Mutating a nanobody against Sm D2

The target is the metazoan small nuclear ribonucleoprotein Sm D2: MSLLNKPKSEMTPEELQKREEEEFNTGPLSVLTQSVKNNTQVLINCRNNKKLLGRVKAFDRHCNMVLENVKEMWTEVPKSGKGKKKSKPVNKDRYISKMFLCGDSVIVVLRNPLIAGK

The starting nanobody, numbered sequentially along its chain, is: QVQLQESGGGLVQPGGSLRLSCAASGSTSGIDLMGWYRQVPGKERELVATILSDGNTYFADSARGRFTISRGNAKNTVYLQMNNLKPEDTAVYYCWSANYSSLRQKTWGQGTQVTVSS

In silico complex, binder last:
């Protein structure tokens, strides 16, 4: 019987813990669970227009997470000196060995499709 | 088990400073992260700052530039230095700790009140 269909007010502490495990294994955050278990990368779109490619070391239900071996990626449009609008976007990146990411910054988390091809 | 004890809260005028302390005791060898949340009555807890065991830090936008977070020499104590305090910083401040495998199961202190009022 799935605990996801039972009101939390009717649960014992043991049932509440098991419900949380079920949510993380089958719910929308399961990609984070798999990254932790399998040491695989995820791609995270953040609200500050940056993308993070990294491994999830740990996370919680609010998408706060610790990431490792992170490639932070973004684009910039250089300003032209005379207001001319012909500047092309420039891709930027940097590496961060370990970071904390606040869940409020997260738009979406995706499995890294490039790793699945290898 | 880990127990956390906050101190250093109080009443301060706008523009003032306070230094919060959080002492961890018990089974502290497994602590990978420590940090601070705050809660205004009637609102959810808000992440303020986090420090990882390698010294990397995170700050919420509301705290960046005004607050600093550090660990004591024994690494069982965390400090939050709060400068240029504003009335909107009034809250109960909670220390928390976790390890990388249990970020979902944070340990919390009992909280310390910070009040910024003229």
């Amino acid at each position: 019987m799935s605990l996801l269909n039972k009101p939390k007010s009717e649960m014992t502490p043991e049932e509440l813990q098991k419900r949380e495990e079920e949510e993380f294994n089958t719910g929308p955050l399961s990609v984070l669970t798999q990254s932790v278990k399998n040491n695989t990368q995820v791609l995270i779109n953040c609200r500050n227009n940056k993308k993070l490619l990294g491994r999830v070391k740990a996370f919680d239900r609010h998408c706060n997470m610790v990431l490792e071996n992170v490639k932070e990626m973004w684009t910039e449009v250089p300003k032209s000196g005379k207001g001319k609008k012909k500047s092309k976007p420039v891709n930027k990146d940097r590496y961060i060995s370990k970071m904390f990411l606040c869940g409020d910054s997260v738009i979406v988390v995706l499995r890294n499709p490039l790793i699945a091809g290898k | 088990q880990v127990q956390l004890q906050e101190s250093g809260g109080g009443l301060v005028q706008p523009g003032g400073s306070l230094r919060l302390s959080c002492a961890a005791s018990g089974s502290t060898s497994g602590i990978d992260l420590m940090g601070w949340y705050r809660q205004v009555p009637g609102k959810e807890r808000e992440l303020v700052a986090t420090i990882l065991s390698d010294g990397n830090t995170y700050f919420a936008d509301s705290a960046r530039g005004r607050f600093t977070i550090s660990r004591g020499n024994a690494k069982n104590t965390v400090y939050l230095q709060m400068n240029n305090l504003k009335p909107e910083d009034t809250a109960v401040y909670y220390c928390w700790s976790a390890n990388y495998s249990s970020l979902r199961q944070k340990t919390w202190g009992q909280g310390t009140q910070v009040t910024v009022s003229s």

All structures and binding outcomes here come from computed models of the complex, and none is measured.

What verdict would you give N56S, R104E and Q105S for binding the target?

Result: Favourable; predicted binding goes up, and this mutant becomes the running best. In CDR3, R104 lies against target F24, F59 and D60. Its replacement, E104, forms a salt bridge with target R61 and a hydrogen bond to its backbone, which may outweigh sitting near the acidic D60. In CDR2, S56 gives up a hydrogen bond to the target's K98 backbone, while S105 loses only a faint touch on target Q17. The charge reversal is a plausible cause, but it is not tested alone.

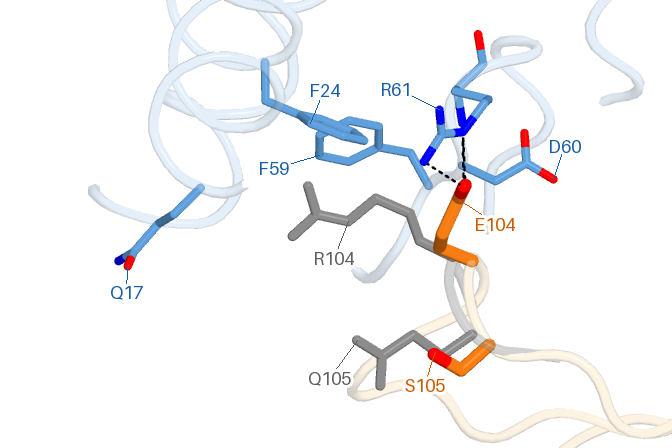
R104E and Q105S near target Q17, F24, D60 and R61, with old side chains gray, new ones orange and target residues blue. Only one of the repeated predictions is pictured each time, with dashes for its possible hydrogen bonds; a bond that most other predictions lack is treated as absent in the text.

What's the binding outcome of T50N, L52V and S56A?

Result: A large predicted reduction, and the mutant has no reliable docking position. In the running best, T50 rests on target F100, L52 on target K98 and M99, and S56 grazes K98. A more polar residue at 50 and a shorter one at 52 may weaken CDR2's hold on this largely nonpolar patch.

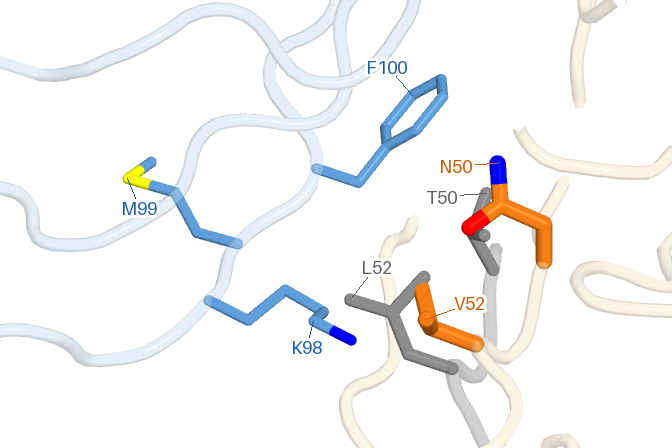
L52V and T50N with target K98, M99 and F100.

How do L52Y, Y58H and L103R affect this binder compared with the running best?

Result: It probably underperforms by a wide margin, and the model cannot place it with confidence. L52 normally meets target K98 and M99, Y58 meets target F100 and C102, and L103 meets target A58 and F59. Each replacement is more polar, and a charged arginine seems especially ill suited to the nonpolar site at 103.

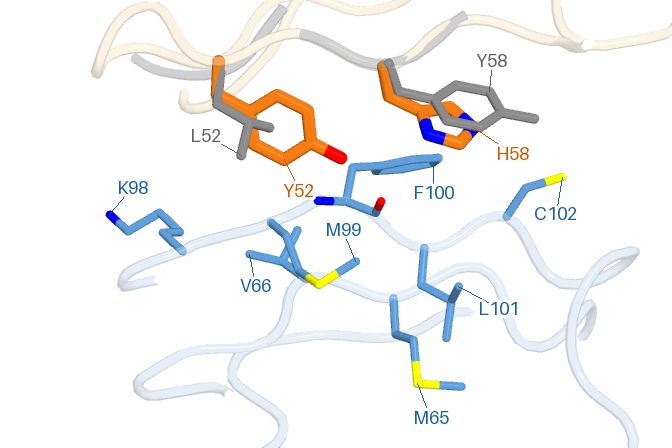
L52Y and Y58H, laid onto the earlier design's pose, near target K98, M99, F100 and C102.

What verdict would you give L52T, Y100W and E104N?

Result: Unfavourable; predicted binding goes down. The small, polar T52 no longer holds target K98 and M99. In CDR3, W100 keeps target V66 but exchanges K57 for K98, and N104 trades the salt bridge with target R61 for a hydrogen bond to the target's F59 backbone. The losses at 52 and 104 could both contribute.

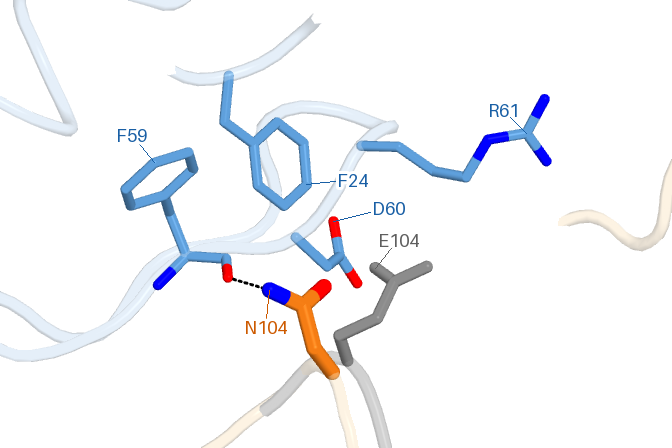
E104N with target F24, F59, D60 and R61.

What's the binding outcome of L52F?

Result: A predicted improvement, and the mutation is carried forward. Leucine reaches target K98 and M99, whereas phenylalanine also reaches V66 and F100. Nearby, binder D54 gains a salt bridge with K98, S56 settles against K98, and Y58 meets target I96, although binder L47 and T50 leave F100. This single change earns the credit, probably because a broad nonpolar ring covers the patch more fully.

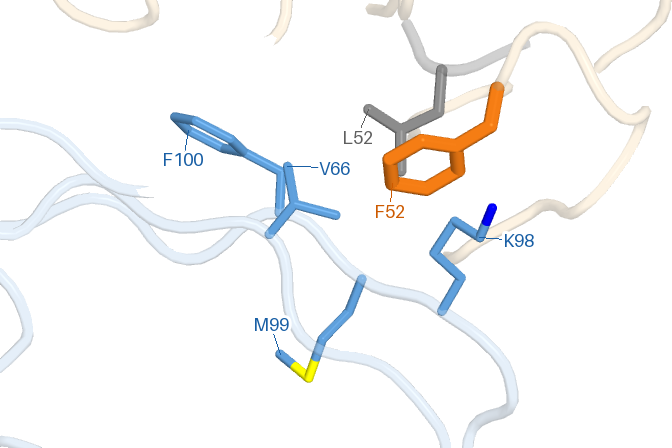
L52F with target V66, K98, M99 and F100.

How does the mutant with F52L, S56T and K106R compare with the running best?

Result: It probably falls far short. L52 retains only target K98, and T56 merely brushes K98 and M99. In CDR3, R106 forms a salt bridge with target D60 in place of lysine's contact with target F100. Binder Y58 also loses target I96 and M99, and binder D61 loses its salt bridge with target K50. Removing the ring likely explains part of the drop.

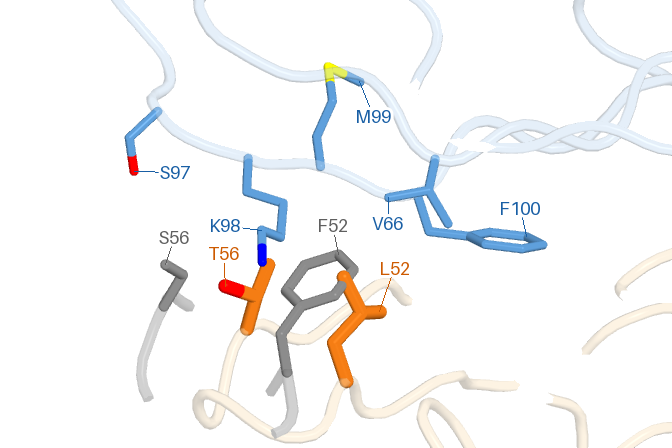
F52L and S56T with target V66, K98, M99 and F100.

What verdict would you give Y58E, F59W and L103Y?

Result: Strongly unfavourable; predicted binding goes down, and no dependable pose emerges. In the running best, Y58 lies on target I96 and M99, and binder F59 just grazes target R94. L103 nestles among target A58, F59, N64, M65, V66 and F100. Tyrosine may be too bulky for that pocket, though either CDR2 mutation could share the blame.

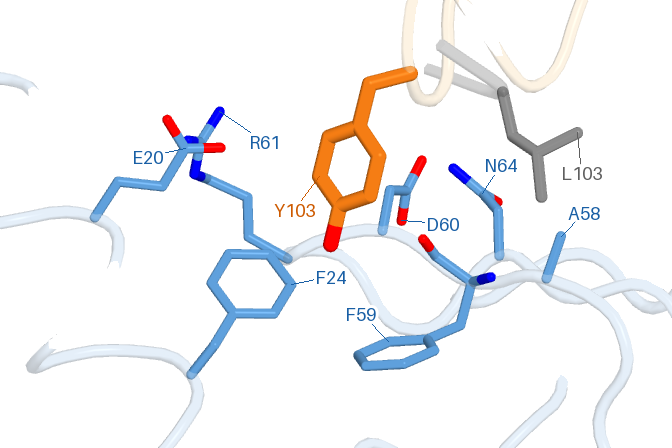
L103Y, laid onto the earlier design's pose, near target A58, F59, D60 and N64.

What's the binding outcome of S56T, L103I and K106H?

Result: A large predicted reduction. T56 keeps the contact with target K98, but H106 lets go of target F100. I103 holds only target A58 and F100, losing F59, N64, M65 and V66. Isoleucine is as large as leucine but branches closer to the backbone, so the pocket appears to select for shape as well as hydrophobicity.

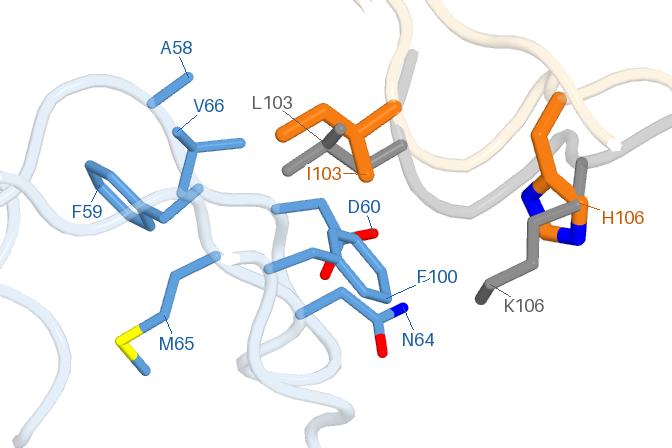
L103I and K106H with target A58, F59, N64, M65, V66 and F100.

How do S29D, F52I and E104Q leave the binder relative to the running best?

Result: It probably underperforms. Position 29, in CDR1, stays clear of the target. The pose shifts, and I52 reaches the same target residues as phenylalanine, but binder D54 and S56 lose target K98 and Y58 loses target I96. Q104 hydrogen-bonds to target E20 and the R61 backbone, yet gives up the R61 salt bridge and the hydrogen bond to target H62. The lost charge pairs may account for the decline.

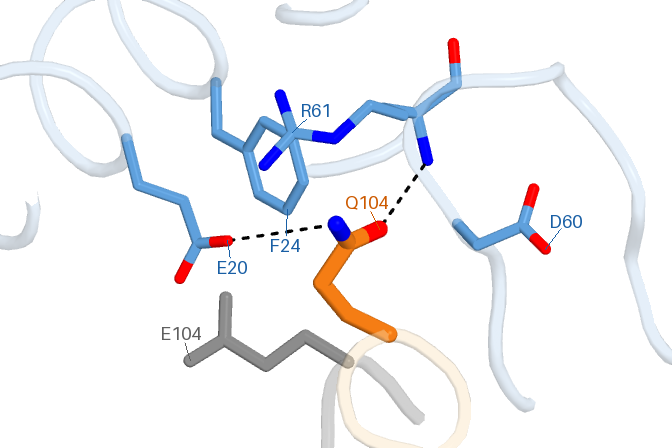
E104Q with target E20, F24, D60 and R61, the old binder laid onto the new pose.

What verdict would you give G30S, F52I and E104S?

Result: Strongly unfavourable; predicted binding goes down. Position 30 makes no lasting contact as either residue. The binder shifts, I52 keeps only target M99 and F100, and binder D54 loses its salt bridge with target K98. S104 only skims target F59, D60 and R61, and seems too short to replace glutamate's polar contacts with that loop.

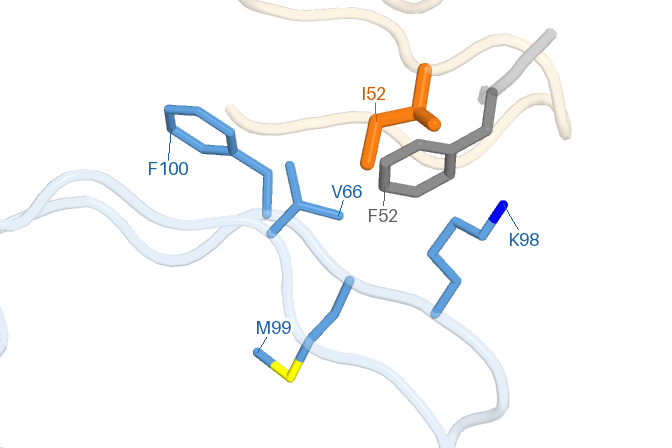
F52I with target V66, K98, M99 and F100.

What's the binding outcome of Y58D, N99S and K106G?

Result: A predicted improvement, and all three enter the running best. D58 keeps tyrosine's contacts with target I96 and M99 and adds a salt bridge with target R94. Position 99 remains out of contact, G106 gives up target F100, and binder E104 loses its salt bridge with target R61. The new charge pair is a likely contributor, but it is not isolated, and the earlier mutant carrying Y58E shows that an acid here is no guarantee.

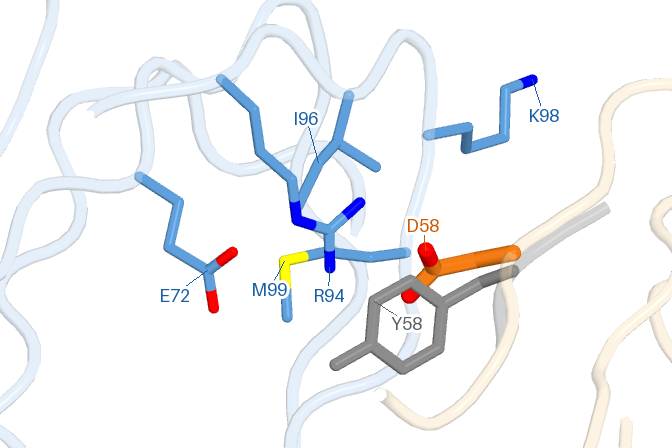
Y58D with target E72, R94, I96, K98 and M99.

How do F52I, D58Y and E104Q affect this binder compared with the running best?

Result: It probably underperforms, and by a lot. I52 keeps target K98 and M99 but loses V66 and F100. Y58 still lies on target I96 and M99, without the salt bridge to R94. Q104 retains the backbone hydrogen bond with target D60, and its other hydrogen bond moves from target H62 to N64. Easing the like-charge encounter with D60 does not appear to offset the CDR2 losses.

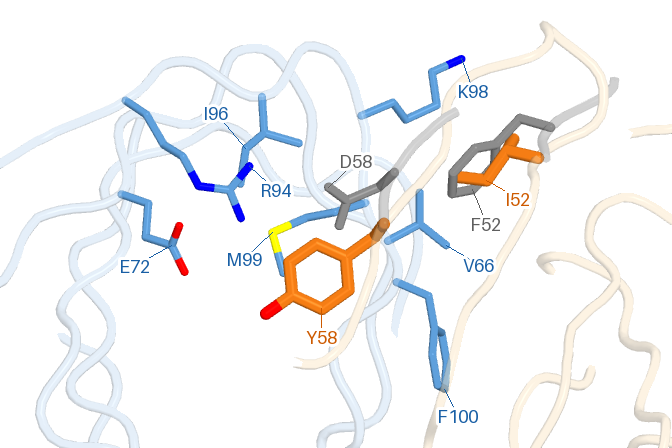
F52I and D58Y with target V66, R94, I96, K98, M99 and F100.

What verdict would you give F52V?

Result: Strongly unfavourable; predicted binding goes down, leaving no trustworthy docked structure. Valine is nonpolar, but it is probably too short to span target V66, K98, M99 and F100 as the ring does. With no other mutation present, the loss belongs to position 52.

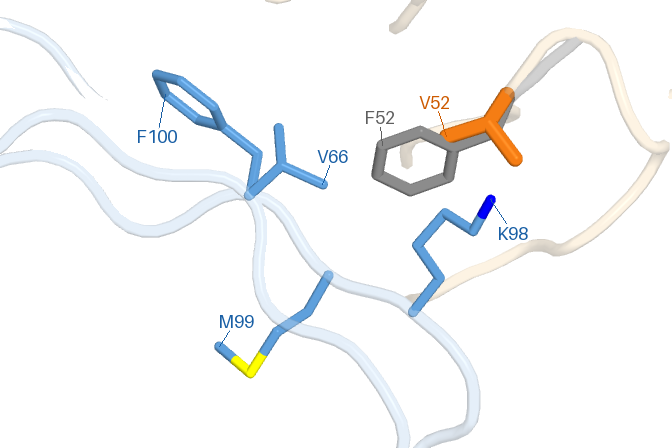
F52V, laid onto the earlier design's pose, with target V66, K98, M99 and F100.

What's the binding outcome of L33Y, Y100Q and L103I?

Result: A large predicted reduction, with the binder's placement uncertain. In the running best, L33 of CDR1 touches target F100, binder Y100 covers target K57, A58 and V66, and L103 fills the neighbouring pocket. Added bulk at 33, a missing ring at 100 and altered branching at 103 could each disturb this cluster.

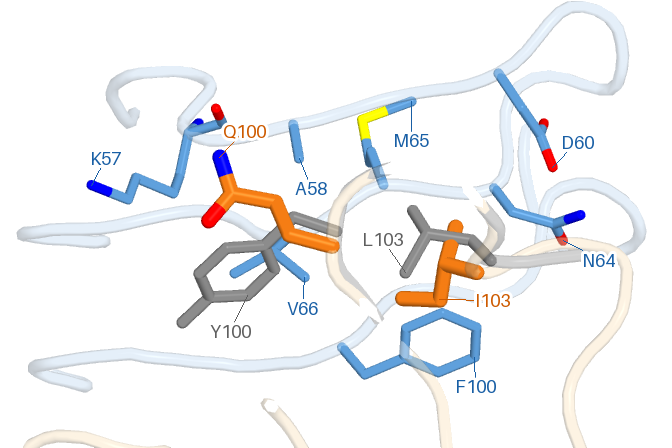
L103I and Y100Q, laid onto the earlier design's pose, with target K57, A58, M65, V66 and F100.

How does the mutant with F52I, D58Y and E104L compare with the running best?

Result: It probably does far worse, and no convincing pose is found. It removes the ring at 52 and the partner for target R94, and leucine's side chain cannot supply glutamate's hydrogen bond to target H62. The same CDR2 pair also fares badly alongside Q104, so leucine's own share is unclear.

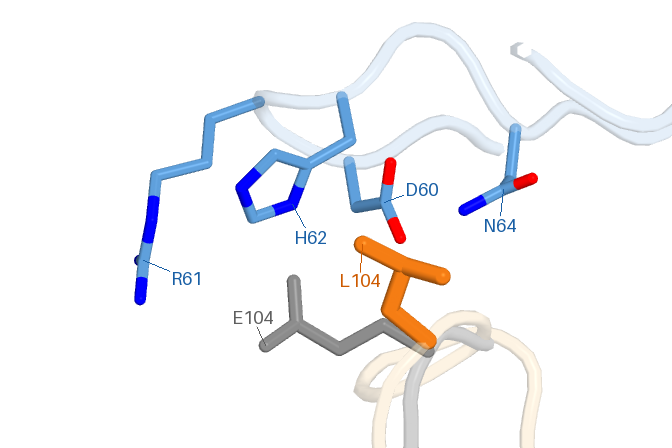
E104L with target D60, R61, H62 and N64.

What verdict would you give F52G, T57Y and L103W?

Result: Strongly unfavourable; predicted binding goes down, and the docking is unresolved. Glycine strips away the side chain covering the patch around target M99, while tryptophan probably overfills leucine's pocket by target M65. Binder T57 has only a glancing contact with target K98, so the contacts say little about tyrosine there.

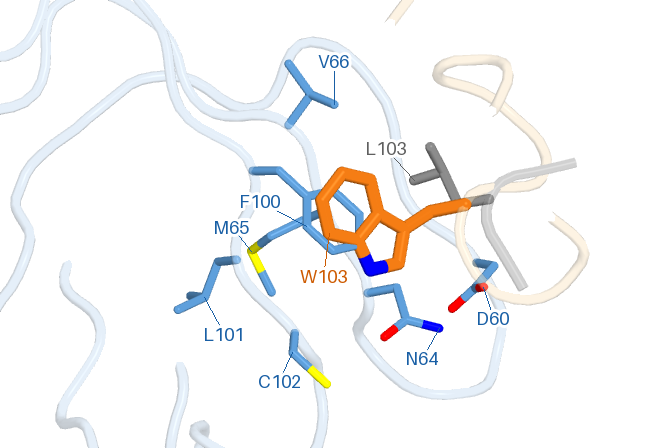
L103W, laid onto the earlier design's pose, near target N64, M65, V66 and F100.

What's the binding outcome of L103G?

Result: A large predicted reduction, with no credible pose. Glycine has no side chain to offer target A58, F59, N64, M65, V66 and F100, and it may also loosen CDR3. This lone mutation shows how heavily the modelled complex depends on L103.

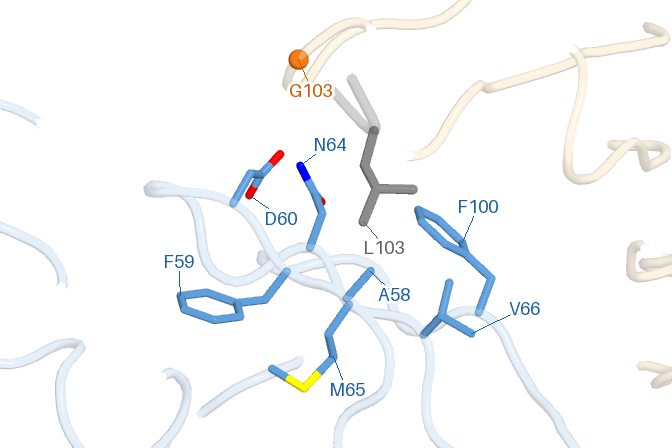
L103G, laid onto the earlier design's pose, with target A58, F59, N64, M65, V66 and F100.

The best design overall carries L52F, N56S, Y58D, N99S, R104E, Q105S and K106G. Its predicted binding is far better than the starting nanobody's, and its interface is modelled with moderate confidence.

Its sequence is: QVQLQESGGGLVQPGGSLRLSCAASGSTSGIDLMGWYRQVPGKERELVATIFSDGSTDFADSARGRFTISRGNAKNTVYLQMNNLKPEDTAVYYCWSASYSSLESGTWGQGTQVTVSS

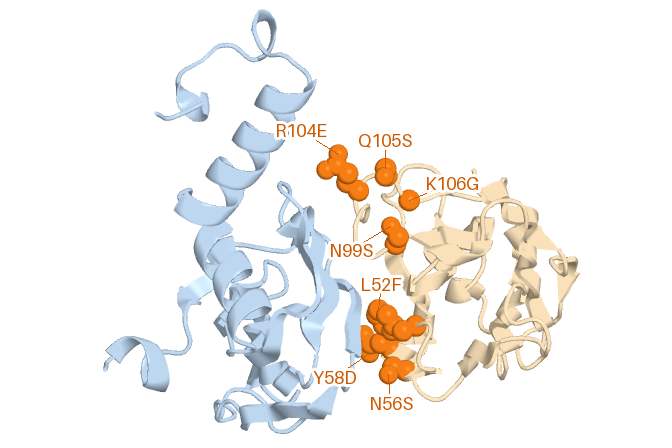
The final complex, with the target pale blue, the binder pale orange and side chains that differ from the start as orange spheres.

What does this target want from a binder?

The predictions favor two nonpolar anchors on the target's strands, each supported by single mutations. One is phenylalanine at binder position 52, spanning target V66, K98, M99 and F100. The other is leucine at 103, in the pocket formed by target A58, F59, N64, M65, V66 and F100. Around them, binder L33 and W96 meet target F100, and binder Y100 covers target K57, A58 and V66.

At the edges, the predictions favor acidic side chains, though the evidence is less direct. Binder D54 pairs with target K98, D58 with target R94, and framework D61 with target K50. Binder E104 hydrogen-bonds with target D60 and H62. Small residues are tolerated at binder positions 56, 99, 105 and 106.

The changes to avoid are shrinking the side chain at 52 and removing the one at 103. Bulkier, charged or differently branched residues at 103, and neutral replacements for E104, also accompany weaker predicted binding, although always together with other mutations.